The starting design, an 80-residue minibinder, lies against a glycosyltransferase subfamily 4-like N-terminal domain-containing protein from the Parcubacteria group. Its first helix rests on a largely hydrophobic surface, while its first strand pairs with a target strand through backbone hydrogen bonds.

Target sequence: MKIAIFHDYFRVMGGAEKLVLIMAKNLNADIVTSEINPEILKDEEFKDINIIPLGKLSKFSHLLPNICMKRFSKCDFSNKYKLFIFSGNFSIYAAEKHKPNIWYCHTPLRGLYDLKNEK

Starting binder: MTVQQIFSKIIPILIDSDEEFELTYNGDDIRIVIKYTTDDDDKLNIYAGYGDDTYKFETDDIDEISELVEKLFDLAEEFN

In silico complex, binder last:
């Protein structure tokens, strides 16, 4: 199965970025991201992983949310993969065009708002 | 590799991160929510939505997760 993991951005290697990398390796998945810091690509951890940036590294970090939302809303990889995994706050703007999908969230409260009555 | 097998691969990775998480599968007519919390002895709570109904399962056994997820996808196919 061809799988893509969408992650907001790779500007630094934090905990979330490390988990996405581990998931990509274990699933043999590609990574789609709004932007990537070229210094991160020098890391051996990325050696055999296909990472697809949607645009160039942003100079103005305060505009980063709007840039991410626009890039993820406009991209279309629906014909390239069979399953999409979203990581982060902005990658989920790609969800409408990319199905079926899995939302990965560090904060579980969001999932409960989308469920109806529990049995 | 199926979606069930994908869950079976990523859930242990996320549990090993020692952080709470939520995975939400969004299919055509089914939504499956898997929550990992540390409050109640590191248990996994699995919620499955079929139309207006939600079913809840709870386990602390990773091997049980694969069976439960597989059962949920089988039930979803039966309703479609």
């Amino acid at each position: 199965m061809k799988i893509a993991i969408f992650h907001d951005y790779f500007r630094v290697m934090g905990g979330a970025e490390k988990l996405v990398l581990i998931m990509a390796k274990n699933l043999n998945a590609d990574i789609v991201t709004s932007e990537i810091n070229p210094e991160i690509l020098k890391d051996e951890e990325f050696k055999d992983i296909n990472i697809i940036p949607l645009g160039k590294l942003s100079k103005f970090s305060h505009l980063l949310p709007n840039i991410c939302m626009k890039r993820f809303s406009k991209c279309d990889f629906s014909n390239k993969y069979k399953l999409f995994i979203f990581s982060g706050n902005f990658s989920i703007y790609a969800a409408e065009k990319h199905k079926p999908n899995i939302w990965y969230c560090h904060t579980p409260l969001r999932g409960l708002y989308d469920l109806k009555n529990e049995k | 590799m199926t979606v069930q097998q994908i869950f079976s691969k990523i859930i242990p990775i996320l549990i090993d991160s020692d952080e709470e998480f939520e995975l939400t599968y969004n299919g055509d007519d089914i939504r499956i929510v898997i929550k990992y919390t540390t409050d109640d002895d590191d248990k996994l709570n699995i919620y499955a939505g079929y139309g207006d109904d939600t079913y809840k399962f709870e386990t602390d056994d990773i091997d049980e997760i694969s069976e439960l997820v597989e059962k949920l996808f089988d039930l979803a196919e039966e309703f479609n």

All structures and outcomes here come from computation, not from experiment. Each candidate carries replacements in the binder and is compared with the parent, the best design so far.

## Position 54

Binder Thr54, on the fourth strand, grazes target residues Leu115 to Lys119. What does T54I do?

Prediction: The replacement is predicted to be neutral, so the parent stays. Isoleucine only brushes target Glu118, suggesting that this peripheral position contributes little.

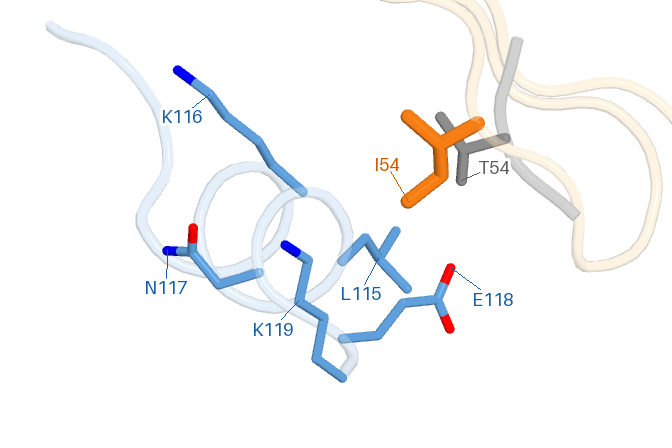
T54I beside target Leu115 to Lys119, with the old side chain gray, the new one orange and target residues blue. Throughout, dashed lines are the polar contacts of just the one model drawn; the description keeps to bonds found in a majority of the models.

## Positions 22 and 53

Binder Glu22, on the first strand, bonds backbone to backbone with target Cys105 and packs against Pro108; fourth-strand Asp53 has no consistent contact. How do E22S and D53I fare together?

Prediction: They come out level with the parent. Serine loses the packing but keeps the backbone bond, probably what matters here. Ile53 gains no steady contact.

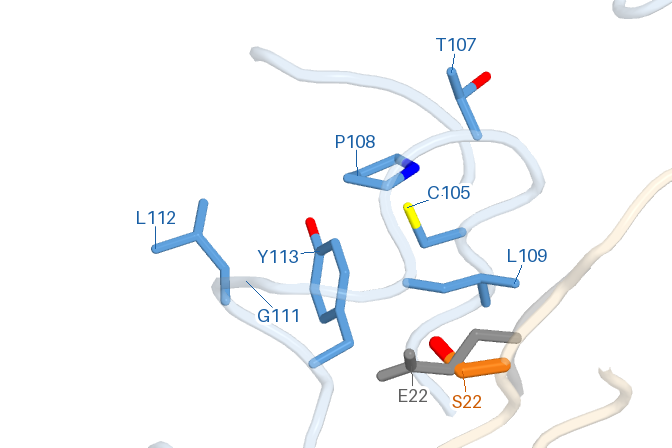
E22S near target Cys105, Pro108 and Tyr113.

## Position 19

Binder Glu19, in a loop, hydrogen-bonds to target His106. What follows from E19W?

Prediction: It is expected to hurt badly, and no reliable bound arrangement emerges. A bulky indole may fit poorly where a flexible carboxylate accepted a hydrogen bond.

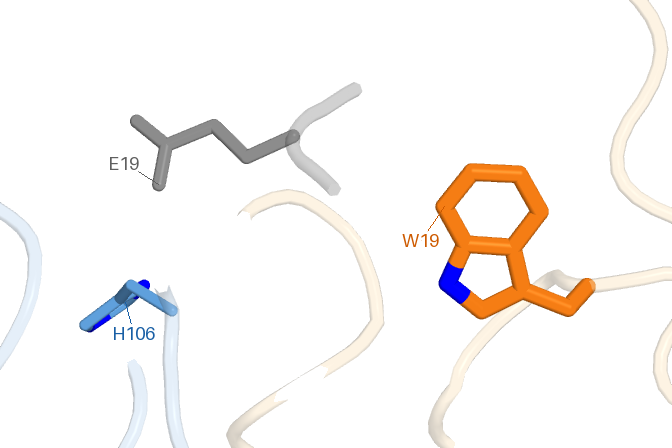
E19W overlaid on the parent's pose, beside target His106.

## Position 3

Binder Val3, early in the first helix, just reaches target Met1. How does V3D compare?

Prediction: This candidate comes out ahead in the prediction and becomes the parent. Aspartate skims target Met1, Leu83 and Pro100. Binder Lys9 gains a hydrogen bond to the target's Asn26 backbone, though Ile10 and Ile13 lose some packing. A negative charge suits the start of a helix, which may explain the gain.

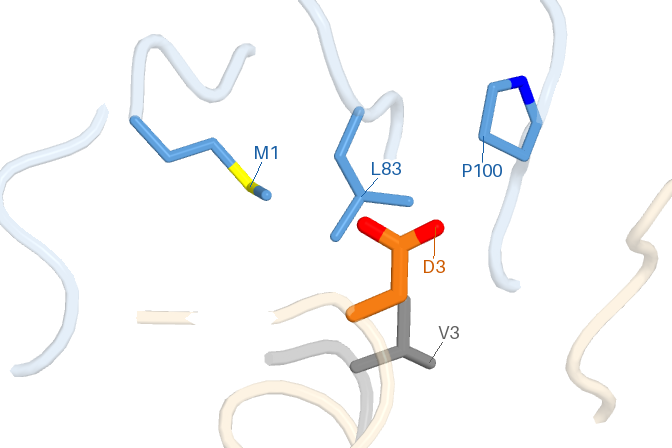
V3D with target Met1, Leu83 and Pro100.

## Position 22

Binder Glu22 pairs with the backbone of target Cys105. What does shortening it with E22D do?

Prediction: The effect is predicted to be neutral. The backbone bond survives, and side-chain length seems unimportant.

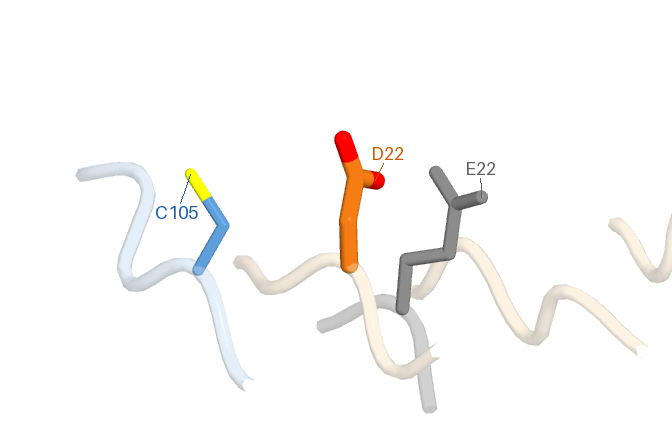
E22D beside target Cys105.

## Position 20

Binder Glu20, in a loop, lightly touches target Cys105, His106 and Thr107. Does E20Q change anything?

Prediction: No real difference is expected. Glutamine only grazes target His106, and the charge appears dispensable in this parent.

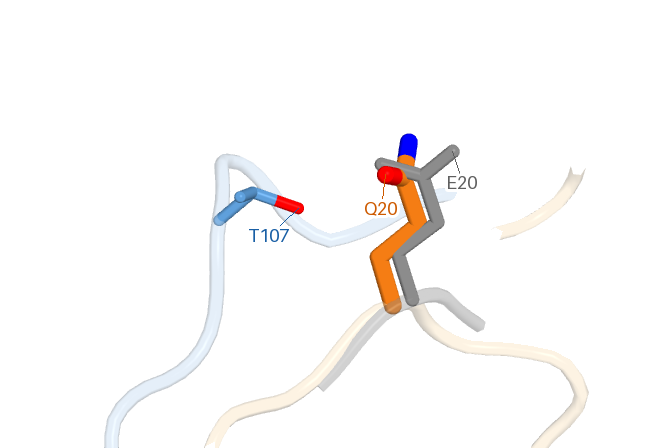
E20Q beside target Thr107.

## Position 23

Binder Leu23, on the first strand, nestles against target Ile102 and Tyr104. What is expected of L23D?

Prediction: It is predicted to be strongly deleterious, leaving the binder's placement uncertain. Burying a carboxylate against these hydrophobic side chains is probably costly.

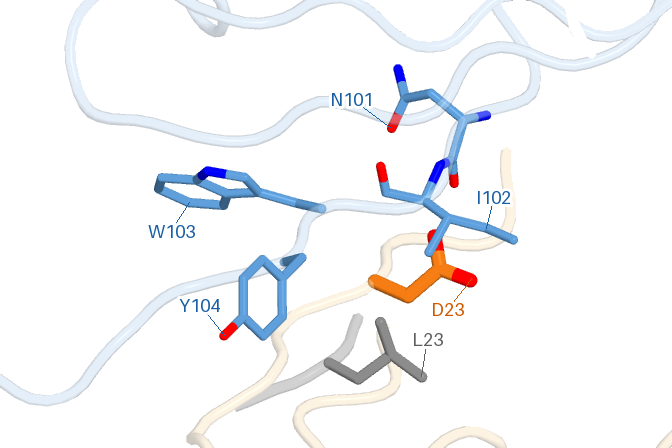
L23D overlaid on the parent's pose, with target Asn101 to Tyr104.

## Position 3 again

Binder Asp3 sits at the fringe of target Met1, Leu83 and Pro100. How does D3P fare?

Prediction: It comes out behind in the prediction. Proline makes no lasting contact, and binder Ile6 leaves target Met1, although other helix packing returns. Like valine, proline lacks the charge that may favor this helix start.

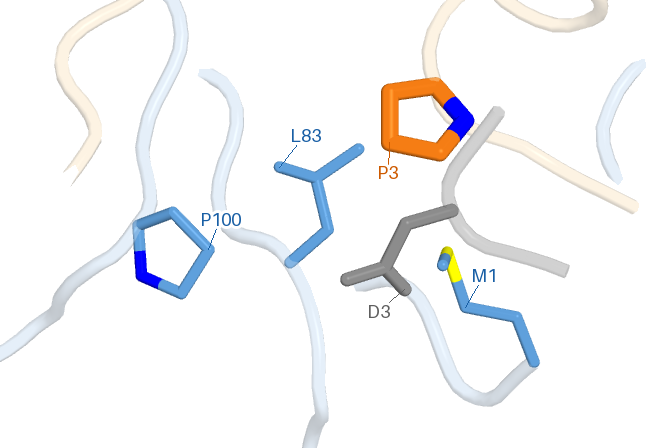
D3P with target Met1, Leu83 and Pro100.

## Positions 10 and 14

In the binder's first helix, Ile10 meets target Leu27, and Leu14 meets target Leu19 and Tyr104. What do I10M and L14E do together?

Prediction: The pair is expected to hurt severely, with no dependable docking. Glutamate in a hydrophobic patch is the likelier cause, but the replacements are not tested separately.

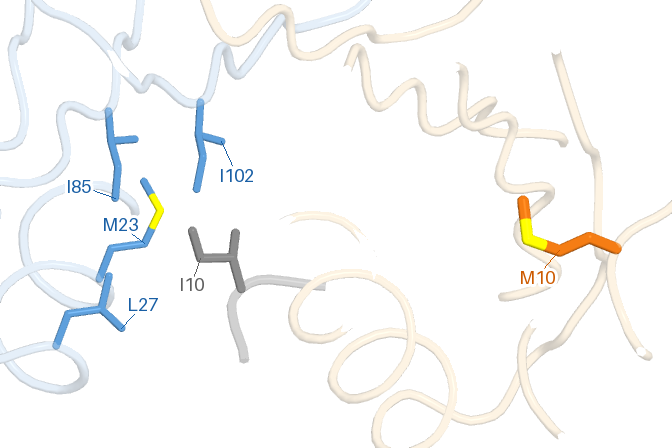
I10M overlaid on the parent's pose, with target Met23, Leu27, Ile85 and Ile102.

## Positions 19 and 25

Binder Glu19 now only brushes target His106, while first-strand Tyr25 lies against target Pro100 and Ile102. What about E19A with Y25H?

Prediction: This candidate falls far behind in the prediction and finds no convincing placement. Smaller, more polar histidine may cover the patch poorly, but losing Glu19 could also be responsible.

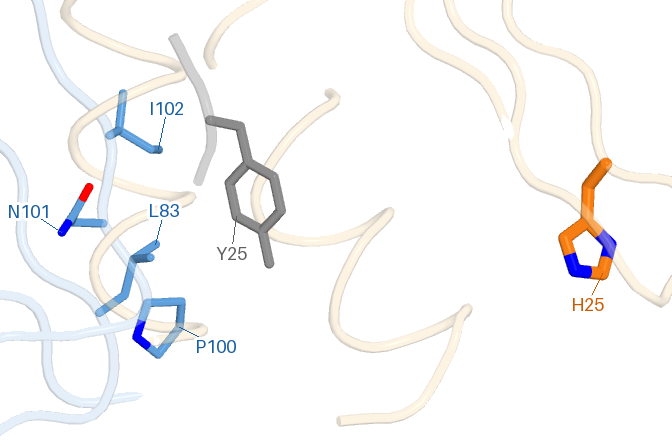
Y25H overlaid on the parent's pose, near target Pro100 and Ile102.

## Position 14

Binder Leu14 rests on target Leu19 and Tyr104. How does L14V compare?

Prediction: It is predicted to be beneficial and is carried forward. Valine keeps only Tyr104. Binder Ile10 reaches target Ile85 and binder Thr37 reaches Pro108, while Tyr25 leaves Pro100. A smaller, still hydrophobic side chain may let the helix settle better.

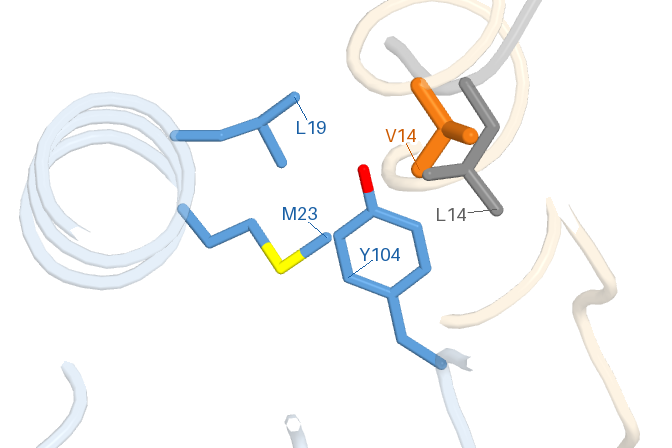
L14V with target Leu19, Met23 and Tyr104.

## Position 22 again

Binder Glu22 bonds to the backbone of target Cys105 and leans on Pro108. What does E22A do?

Prediction: It comes out even with the parent. Alanine keeps both contacts and adds target Tyr113. Losses nearby, including binder Glu20's salt bridge to target Arg110, may offset that.

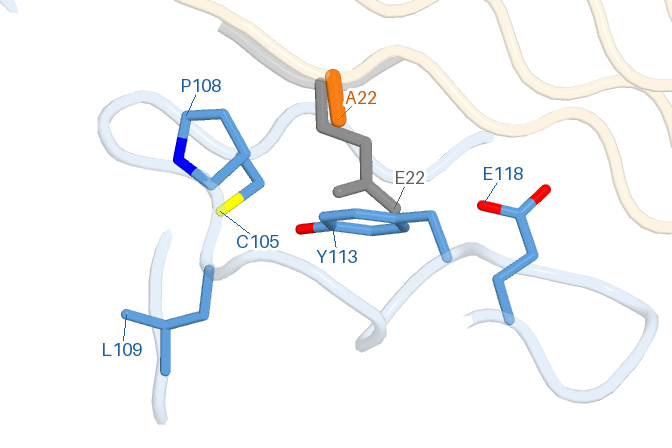
E22A near target Cys105, Pro108 and Tyr113.

## Positions 27 and 62

Binder Gly27, on the first strand, scarcely reaches target Pro100; second-helix Ile62 has no regular target contact. How do G27H and I62L fare?

Prediction: Together they are expected to help, giving a new parent. His27 packs against Pro100, while Leu62 stays off the interface. Binder Ile10 gains target Ile102 and binder Thr37 gains Arg110, as some other contacts fade. A ring against proline plausibly adds useful surface, but neither replacement can be credited alone.

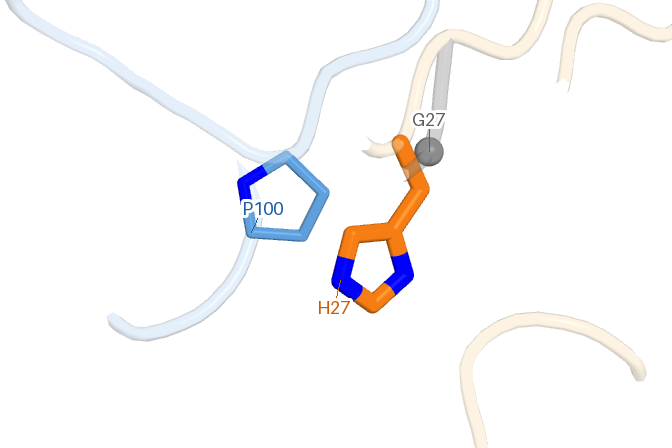
G27H beside target Pro100.

## Position 24

Binder Thr24, on the first strand, pairs with the backbone of target Trp103. What follows from T24I?

Prediction: It is predicted to be highly deleterious. Isoleucine keeps the bond and packs on Trp103, and nearby binder residues reach target Tyr113. However, binder Ile10, Glu20 and Phe21 lose target Ile102, Arg110 and Tyr104, respectively. The added bulk may shift the whole interface.

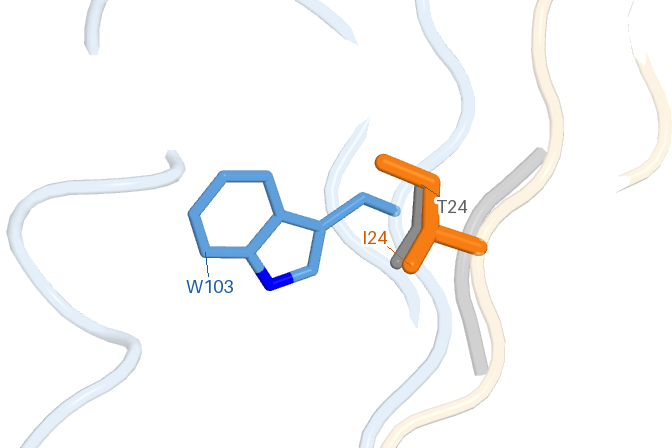
T24I beside target Trp103.

## Position 44

Binder Leu44, on the third strand, makes no steady target contact. What does L44N do?

Prediction: The candidate comes out far behind in the prediction. Asparagine also stays off the target, yet binder Lys35 and Thr37 lose contacts with the target's Pro108 to Arg110 loop. A polar side chain may disturb the binder's own core.

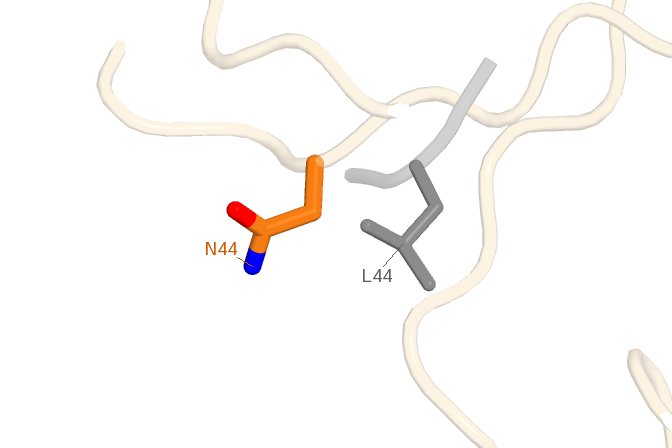
L44N, with the parent overlaid on the new pose and no target residue close enough to draw.

## Position 14 again

Binder Val14 sits against target Tyr104. How does V14L fare in this parent?

Prediction: It is expected to hurt. Leucine regains target Leu19, and some contacts return elsewhere, but binder Ile10 loses target Ile102. Again, the smaller side chain seems to seat the helix better.

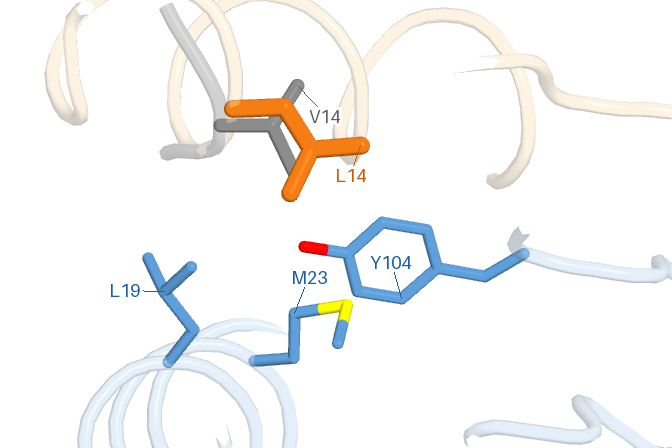
V14L with target Leu19, Met23 and Tyr104.

## Position 22 in this parent

Binder Glu22 retains its backbone bond to target Cys105. What does E22A do now?

Prediction: It is again predicted to be neutral. Alanine keeps the bond and touches target Tyr113. Binder Asp39 gains a salt bridge to target Arg110, while binder Lys35 loses Pro108 and Leu109, apparently an even trade.

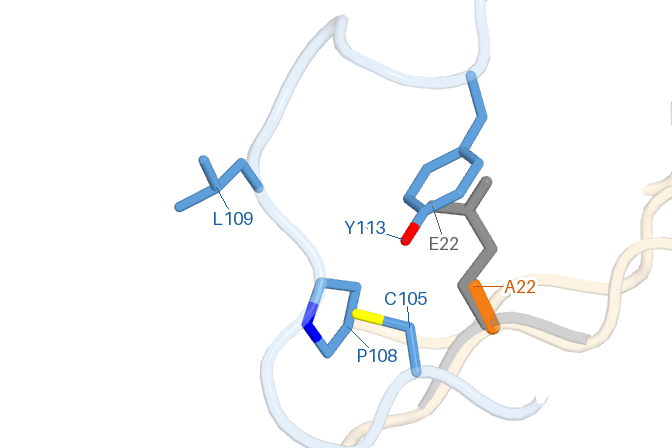
E22A with target Cys105, Pro108, Leu109 and Tyr113.

## Position 48

Binder Ala48, on the third strand, has no consistent target contact. What is expected of A48L?

Prediction: It is expected to hurt greatly. Leucine makes no steady contact either. Despite new packing elsewhere on target Tyr113 and Leu115, binder Asn26 loses its hydrogen bonds to target Asn101, and binder Ile10 leaves Ile102. Crowding within the binder may distort the paired strand.

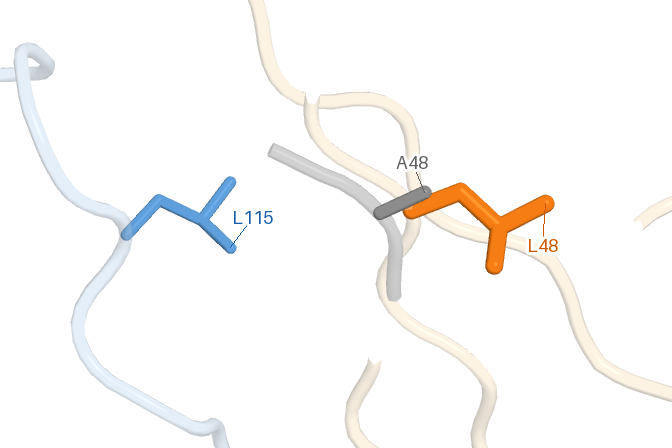
A48L near target Leu115.

## What the predictions favor

The best design carries V3D, L14V, G27H and I62L. It comes out far ahead of the start in the prediction, with a confidently modelled interface.

Final binder: MTDQQIFSKIIPIVIDSDEEFELTYNHDDIRIVIKYTTDDDDKLNIYAGYGDDTYKFETDDLDEISELVEKLFDLAEEFN

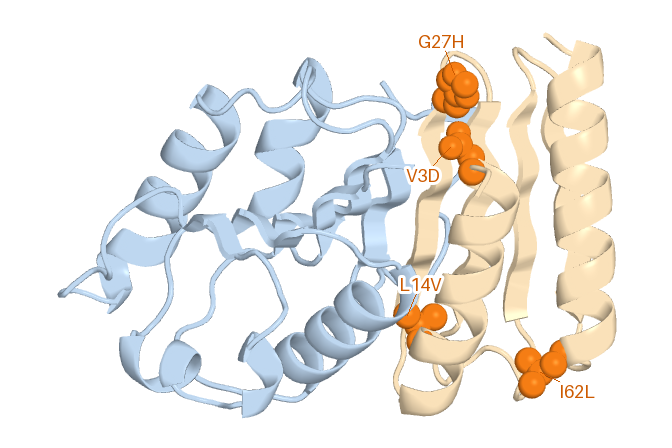
The final complex, with the target pale blue, the binder pale orange and side chains that differ from the start as orange spheres.

The predictions favor a hydrophobic helix face: binder Ile6, Phe7, Ile10, Ile13 and Val14 cover a target surface that includes Leu27, Ile85, Ile102 and Tyr104. Valine is preferred to leucine at 14, and aspartate to valine or proline at 3.

They also favor an intact strand pairing, from binder positions 22, 24 and 26 to target Cys105, Trp103 and Asn101. Position 22 tolerates several small side chains, whereas 24 prefers threonine to isoleucine. Hydrophobic Phe21, Leu23 and Tyr25 cover target Tyr104 and Ile102, with His27 against Pro100. Polar binder residues Glu20, Lys35, Thr37 and Thr38 meet the target loop from Pro108 to Arg110.

The predictions argue against charge in the hydrophobic patch, tryptophan at 19, and changes likely to upset the binder's fold, such as asparagine at 44 or leucine at 48.